The target is a heavy metal-binding family protein from Ruminococcus: MVKMTLGVEGMMCPHCEAHVNEDISKAFKVESVVSDHDANTTVVVAEAAISEGELKKVIDEAGYKLVSYACENA

The starting binder is a 115-residue nanobody (VHH): QVQLVESGGGLVQAGGSLRLSCAASGFTSNPYIDYWYRQAPGKEREWVAAIIYRRGYIEYADSVKGRFTISRDNAKNTVYLQMNSLKPEDTAVYYCYVFSGSNYWGQGTQVTVSA

Predicted complex (target, then binder):
Amino acid sequence: MVKMTLGVEGMMCPHCEAHVNEDISKAFKVESVVSDHDANTTVVVAEAAISEGELKKVIDEAGYKLVSYACENA
Amino acid sequence: QVQLVESGGGLVQAGGSLRLSCAASGFTSNPYIDYWYRQAPGKEREWVAAIIYRRGYIEYADSVKGRFTISRDNAKNTVYLQMNSLKPEDTAVYYCYVFSGSNYWGQGTQVTVSA
């Protein structure tokens, strides 16, 4: 399993978390996605790494901004 | 030169209505995410409503759902908050906030609801 920790700006309401989670789950095969608008984070767990560029496209299209990316084995 | 200017605040009796406007200028792209926040004296700023144009999402805080309506006029680059059935607890400074690659806040407009 791979854990990707994303810094995401623009999530300023509780429902924004659900929208980001939905968009990522729709675009990629993931084990879990958890967004936190207070911490400005989205944590994605998947069998294989998803590139920063692919995640950036999804985040940008949702109307938010990807500001950091860290990938580690989980 | 991004500017956000709120207007439409004022004094109203409980049960009354007000319509707030947030006029945006200086943005180069449309759509973006529009939010309304409010802050009562001595309290933290709280989210009220959001319109996420690109995704077609409209969301409200539970405390205002069914009473407030957010809308947007893309031609005027203006977001509105229609506030109906106002209560004294709605008294606050109302801020528009825009996310479009960066964070932008307006100066606020005062809404006072008397019993």

The target site comprises a loop (Gly10 to Cys13), the adjoining helix (Pro14 to Asp23), a second helix end and loop (Asp60 to Tyr64), and the strand residues Glu9 and Lys65. Numbering is sequential along each chain and follows no antibody scheme. All structures and binding outcomes are computed, not measured. Each mutant is compared with the parent, the best design so far. The first parent is the starting nanobody, which has no reliable placement on the target.

Y32R, in CDR1, makes predicted binding about the same. Neither version docks convincingly, so there are no contacts to compare, and the parent is kept.

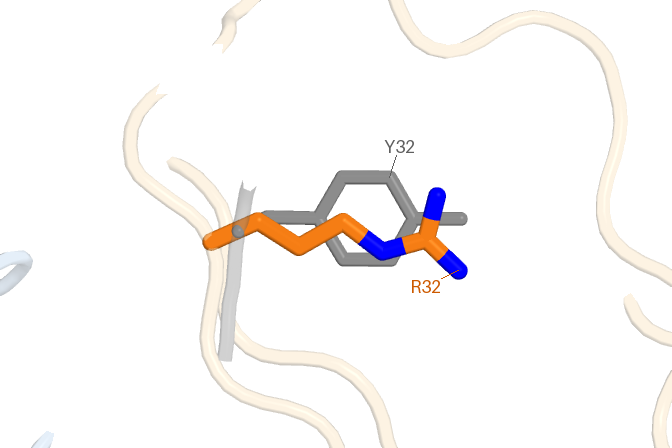
Y32R, with the old side chain gray and the new one orange; target residues, blue in close-ups, are too distant to appear here. Each close-up shows one of several predicted models, with close polar atoms joined by dashes; only those that persist from model to model count as bonds in the text.

The predicted effect of E59N on binding, judged against the parent, is a reduction. The mutation removes a negative charge from CDR2, but without a dependable pose the loss is unexplained.

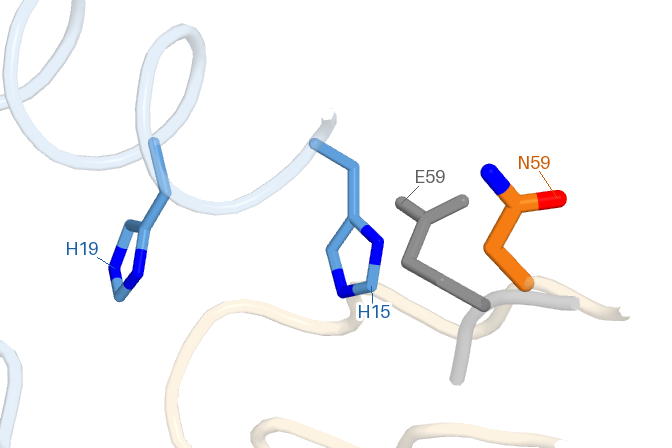
E59N with target His15 and His19.

I52V/F99H is expected to weaken binding. It shortens a hydrophobic CDR2 side chain and makes a CDR3 ring more polar. The placement remains uncertain, and the two effects cannot be separated.

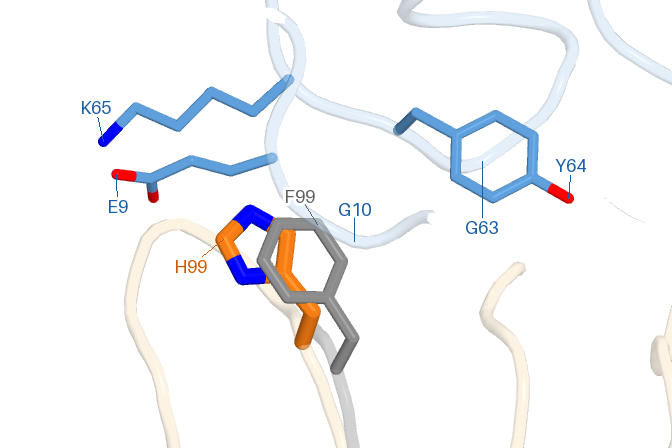
F99H with target Glu9, Gly10, Tyr64 and Lys65.

The computed verdict on A50G is essentially unchanged binding. Removing this CDR2 methyl group leaves the pose unresolved, and the mutation is not retained.

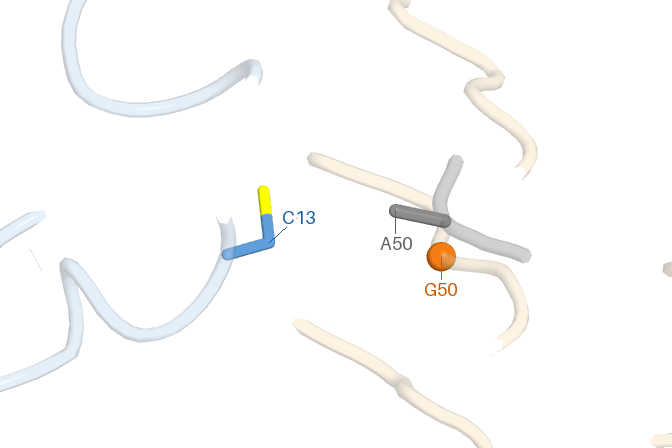
A50G with target Cys13.

Our model suggests that Y35W/Y57H hinders recognition of the target. Tyrosines in CDR1 and CDR2 give way to a larger and a smaller ring system, respectively. No trustworthy contacts show which matters.

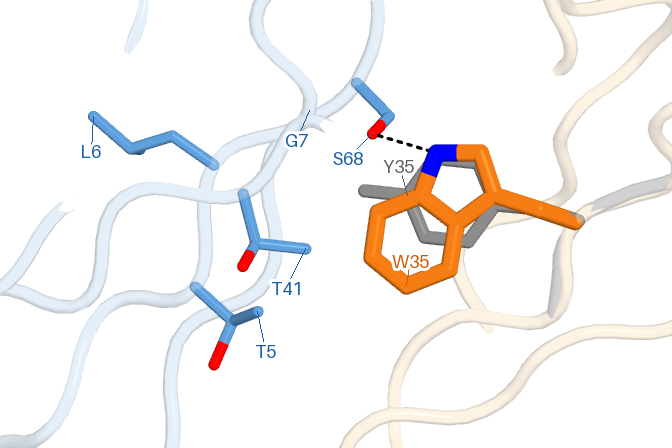
Y35W, with the old binder laid onto the new pose, and target Thr5, Leu6, Gly7, Thr41 and Ser68.

Applied to the parent, Y32R/N103Y favors predicted binding, and a defined pose emerges. In CDR3, Tyr103 lies against target Glu9, Gly10 and Met12 and hydrogen-bonds to Glu9 and the Gly10 backbone. Binder Arg32 makes no consistent contact. Because Y32R alone is neutral, the gain probably depends on Tyr103, whose ring offers more packing surface than asparagine while retaining a polar tip. The double mutant becomes the parent.

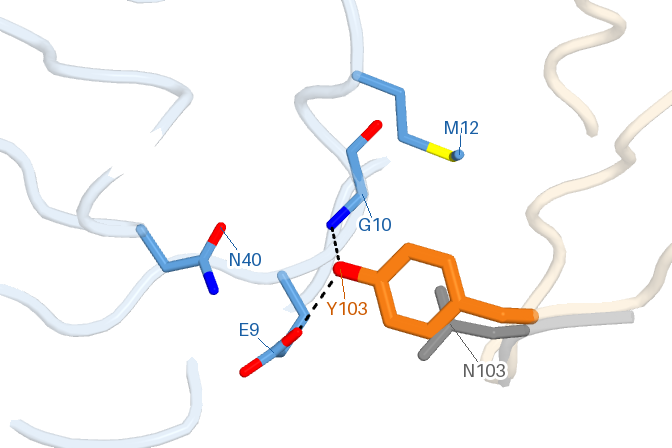
N103Y with target Glu9, Gly10, Met12 and Asn40.

I52D/Y103E makes predicted binding much weaker, and the defined pose is lost. In the parent, Ile52 rests against target His19, while Tyr103 covers the target's Glu9, Gly10 and Met12. Carboxylates are plausibly poor replacements for these packing groups, and Glu103 could also repel target Glu9, although neither mutation is tested alone.

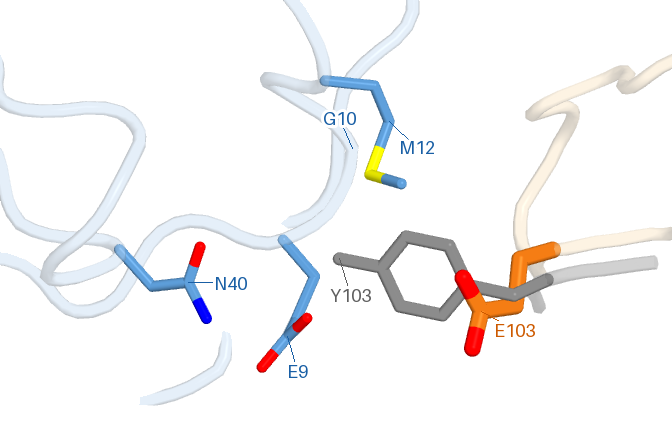
Y103E with target Glu9, Gly10, Met12 and Asn40.

The modelled effect of Y35W/I52G is a large reduction in binding. The parent's Tyr35 hydrogen-bonds to the backbone of target Gly10 and Met12 and nestles against Met12, Cys13 and Cys16. Tryptophan is bulkier and lacks the hydroxyl, while glycine removes the side chain that meets target His19. Either change could explain why the mutant no longer docks reliably.

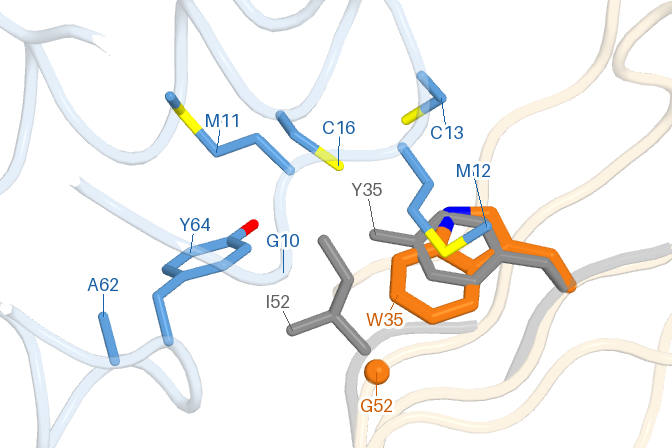
Y35W/I52G laid onto the parent's pose, with target Gly10 to Cys13, Cys16, Ala62 and Tyr64.

Y103I is expected to weaken binding. Isoleucine still touches target Met12 but gives up the tyrosine's packing and hydrogen bonds with Glu9 and Gly10. This single change suggests that hydrophobicity alone is insufficient at binder position 103, where the ring's reach and its hydroxyl both appear useful.

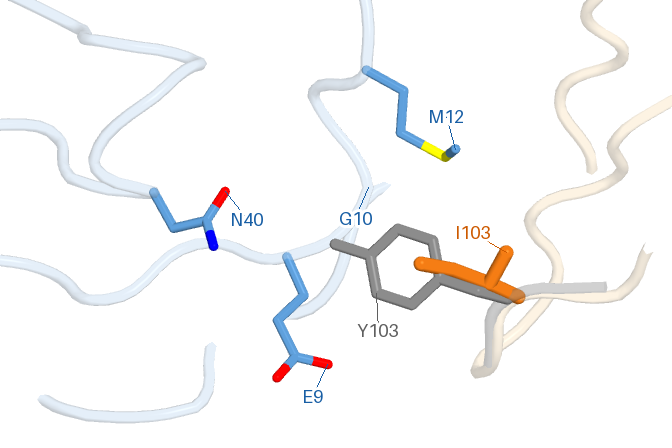
Y103I with target Glu9, Gly10, Met12 and Asn40.

The computed verdict on I52V/G101D is roughly unchanged binding. Binder Val52 loses the contact with target His19 and only grazes Ala62 and Tyr64. In CDR3, Gly101 scarcely reaches target Lys65, whereas Asp101 hydrogen-bonds to it through its own backbone. Binder Arg32 also gains a salt bridge to target Asp60 and a hydrogen bond to the Tyr64 backbone. Gains and losses may cancel, and the parent stays.

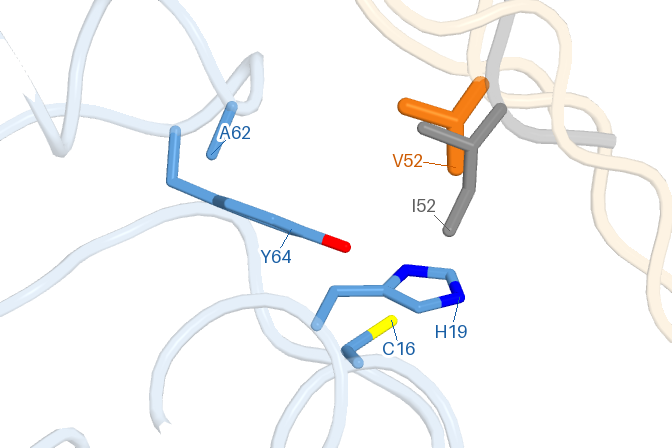
I52V with target Cys16, His19, Ala62 and Tyr64.

Our model suggests that R55E severely hinders recognition of the target. In the parent, Arg55 of CDR2 forms a salt bridge with target Asp23; the mutant has no credible pose. Reversing the charge probably turns attraction into repulsion at this acidic part of the helix.

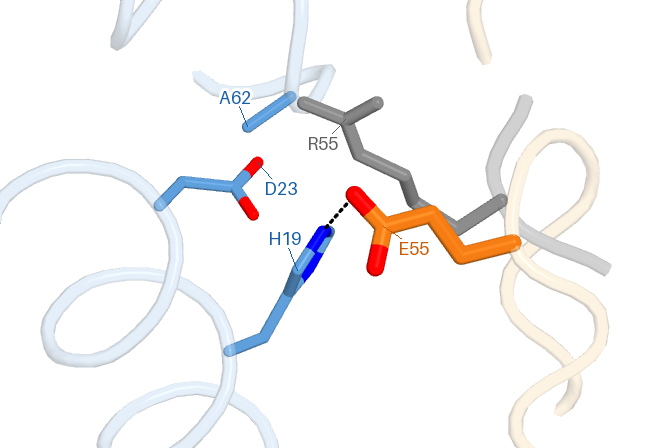
R55E with target His19, Asp23 and Ala62.

Applied to the parent, Y35P/Y57I strongly disfavors predicted binding. Proline cannot reproduce the hydrogen bonds from binder Tyr35 to the target loop and may distort the nanobody backbone. Isoleucine replaces the Tyr57 ring that leans on target His19. The placement becomes uncertain, and each mutation's share of the loss is unknown.

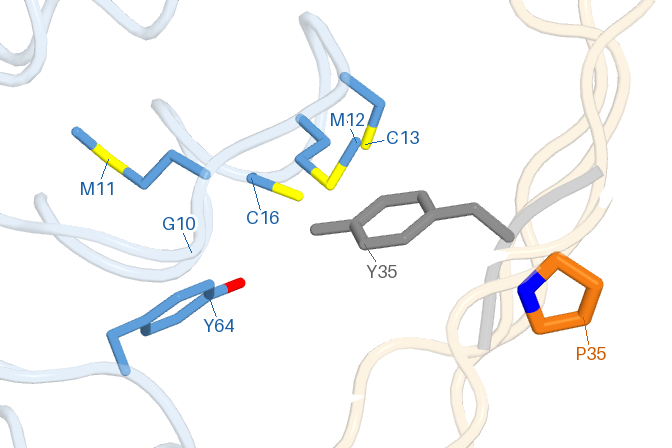
Y35P laid onto the parent's pose, with target Gly10 to Cys13, Cys16 and Tyr64.

R54T makes predicted binding much weaker. In the parent, Arg54 of CDR2 simply packs against target Glu61, a modest contact that does not fully explain why the mutant loses its pose. A long, positive side chain may complement the target's acidic Asp60 and Glu61 in a way that short, neutral threonine cannot.

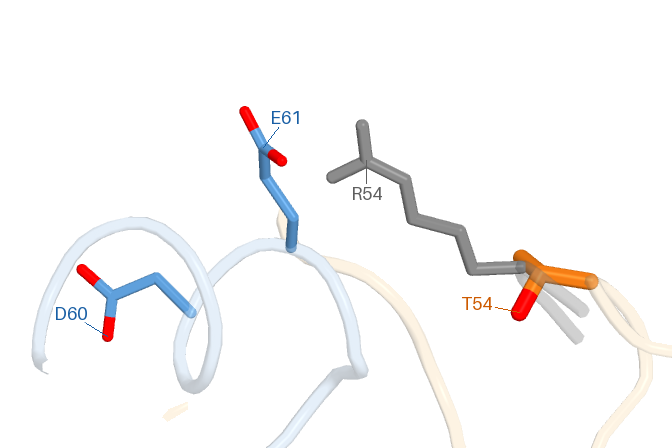
R54T with target Asp60 and Glu61.

The predicted effect of G101S on binding is about neutral. Ser101 replaces a marginal contact with a backbone hydrogen bond to target Lys65, and binder Arg32 engages target Asp60 and the Tyr64 backbone. However, binder Tyr35 loses its packing with target Cys13 and Cys16, and Tyr103 its hydrogen bond to target Glu9. The exchange appears even, and the mutation is not kept.

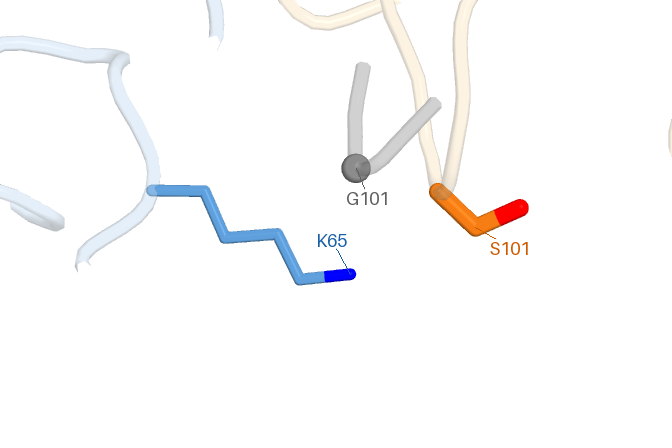
G101S with target Lys65.

Y57N/Y97L is expected to improve binding. In CDR2, Asn57 preserves the packing against target His19 and adds a hydrogen bond to it. In CDR3, Leu97 contacts target Met12, as the tyrosine does. Elsewhere, binder Arg55 gains packing with target His19 and a salt bridge to Glu22, and framework Trp105 reaches target Met12. The smaller side chains may let their neighbors settle closer, but neither can be credited alone. Both pass into the new parent.

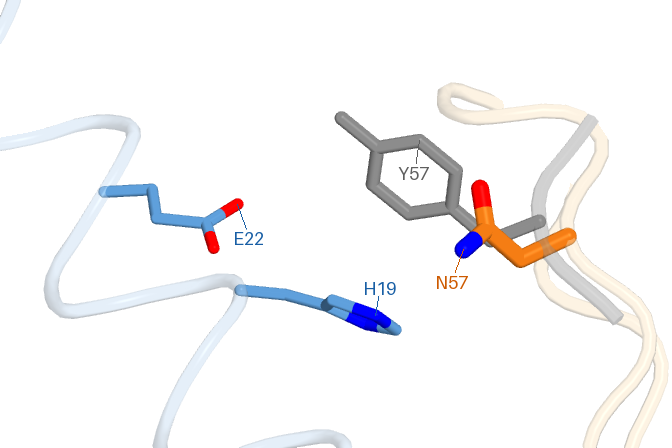
Y57N with target His19 and Glu22.

The computed verdict on I33V/Y35R is greatly reduced binding. In CDR1, valine shortens Ile33, which sits against target Gly63 and Tyr64, and arginine replaces the tyrosine that grips the target's Met12 loop. No reliable pose remains, and this mutant alone cannot apportion the loss.

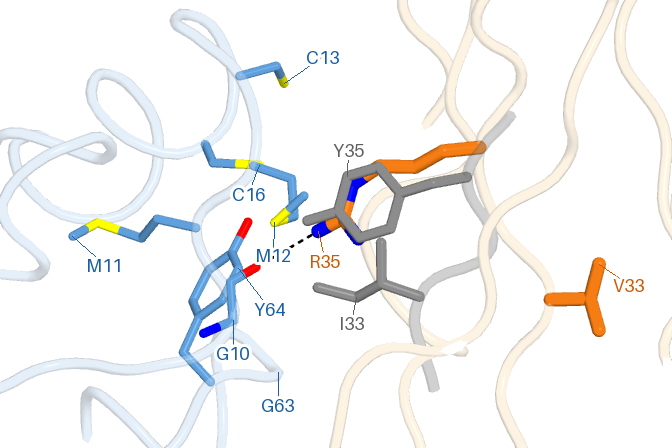
I33V/Y35R with target Gly10 to Cys13, Cys16, Gly63 and Tyr64.

Our model suggests that Y35R alone severely hinders recognition, so the preceding loss does not require I33V. The pose again becomes undefined. Arginine can donate hydrogen bonds, but its flexible, charged side chain probably fits poorly against target Met12, Cys13 and Cys16, where tyrosine provides a flat ring and holds a hydroxyl at the loop backbone.

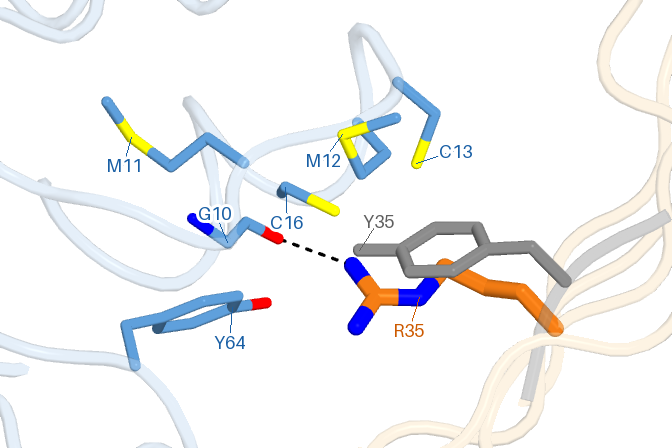
Y35R with target Gly10 to Cys13, Cys16 and Tyr64.

Applied to the parent, G101D favors predicted binding and is retained. Gly101 in this parent already makes the backbone hydrogen bond to target Lys65, and Asp101 keeps it, so the benefit appears indirect. Binder Arg32 gains a salt bridge to target Asp60 and a hydrogen bond to the Tyr64 backbone, while binder Arg54 gains a salt bridge to target Glu61. In exchange, binder Pro31 leaves target Gly63, and Asn57 and Tyr103 lose their hydrogen bonds to target His19 and Glu9, respectively. The same Arg32 contacts arise in the neutral G101S and I52V/G101D mutants, so they do not guarantee a gain. Aspartate may help only when Ile52 is intact or Y57N/Y97L is present.

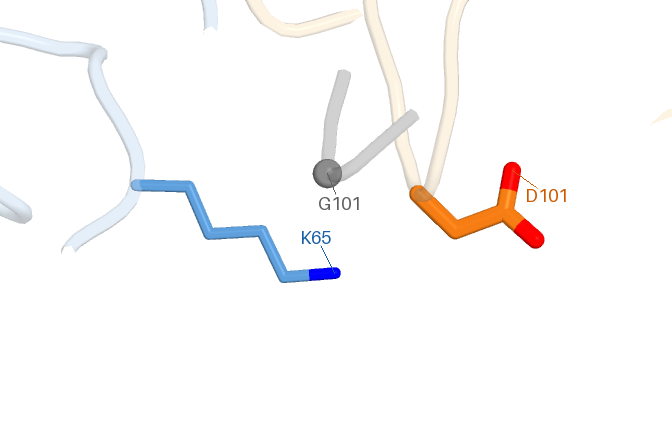
G101D with target Lys65.

The best design overall is Y32R/Y57N/Y97L/G101D/N103Y: QVQLVESGGGLVQAGGSLRLSCAASGFTSNPRIDYWYRQAPGKEREWVAAIIYRRGNIEYADSVKGRFTISRDNAKNTVYLQMNSLKPEDTAVYYCLVFSDSYYWGQGTQVTVSA

Its predicted binding is far better than that of the starting nanobody, although confidence in the modelled interface is only moderate.

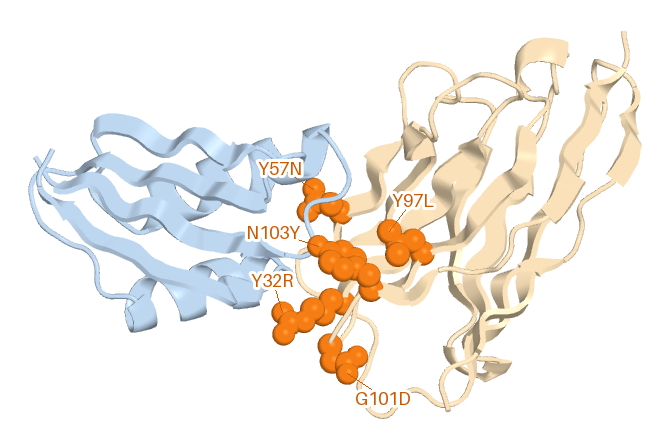
The whole final complex, with the target pale blue, the binder pale orange and the side chains that differ from the start as orange spheres.

At the target's Met12 loop, the predictions favor aromatic and hydrophobic packing combined with hydrogen bonds to the backbone. Binder Tyr35 and Tyr103 supply both, as does framework Tyr37. Binder Leu97 and Trp105 add packing around target Met12, while Trp47 covers target Cys13 to His15, and binder Ile33 and Phe99 meet target Tyr64. The framework roles rest on modelled contacts alone.

At the acidic patches, the predictions favor long, positive side chains: binder Arg55 for target Glu22 and Asp23, and binder Arg54 for target Asp60 and Glu61, with less certain support from Arg32. Polar binder residues Asn57 and Glu59 meet target His19. Asn57 is favored together with Leu97, and Asp101 in that combined background. The changes to avoid are replacing Tyr35, trading Tyr103 for an aliphatic residue, and removing or reversing the positive charge at binder positions 54 and 55. Acidic residues at 52 and 103, and glycine at 52, also look unfavorable, though that evidence comes only from double mutants.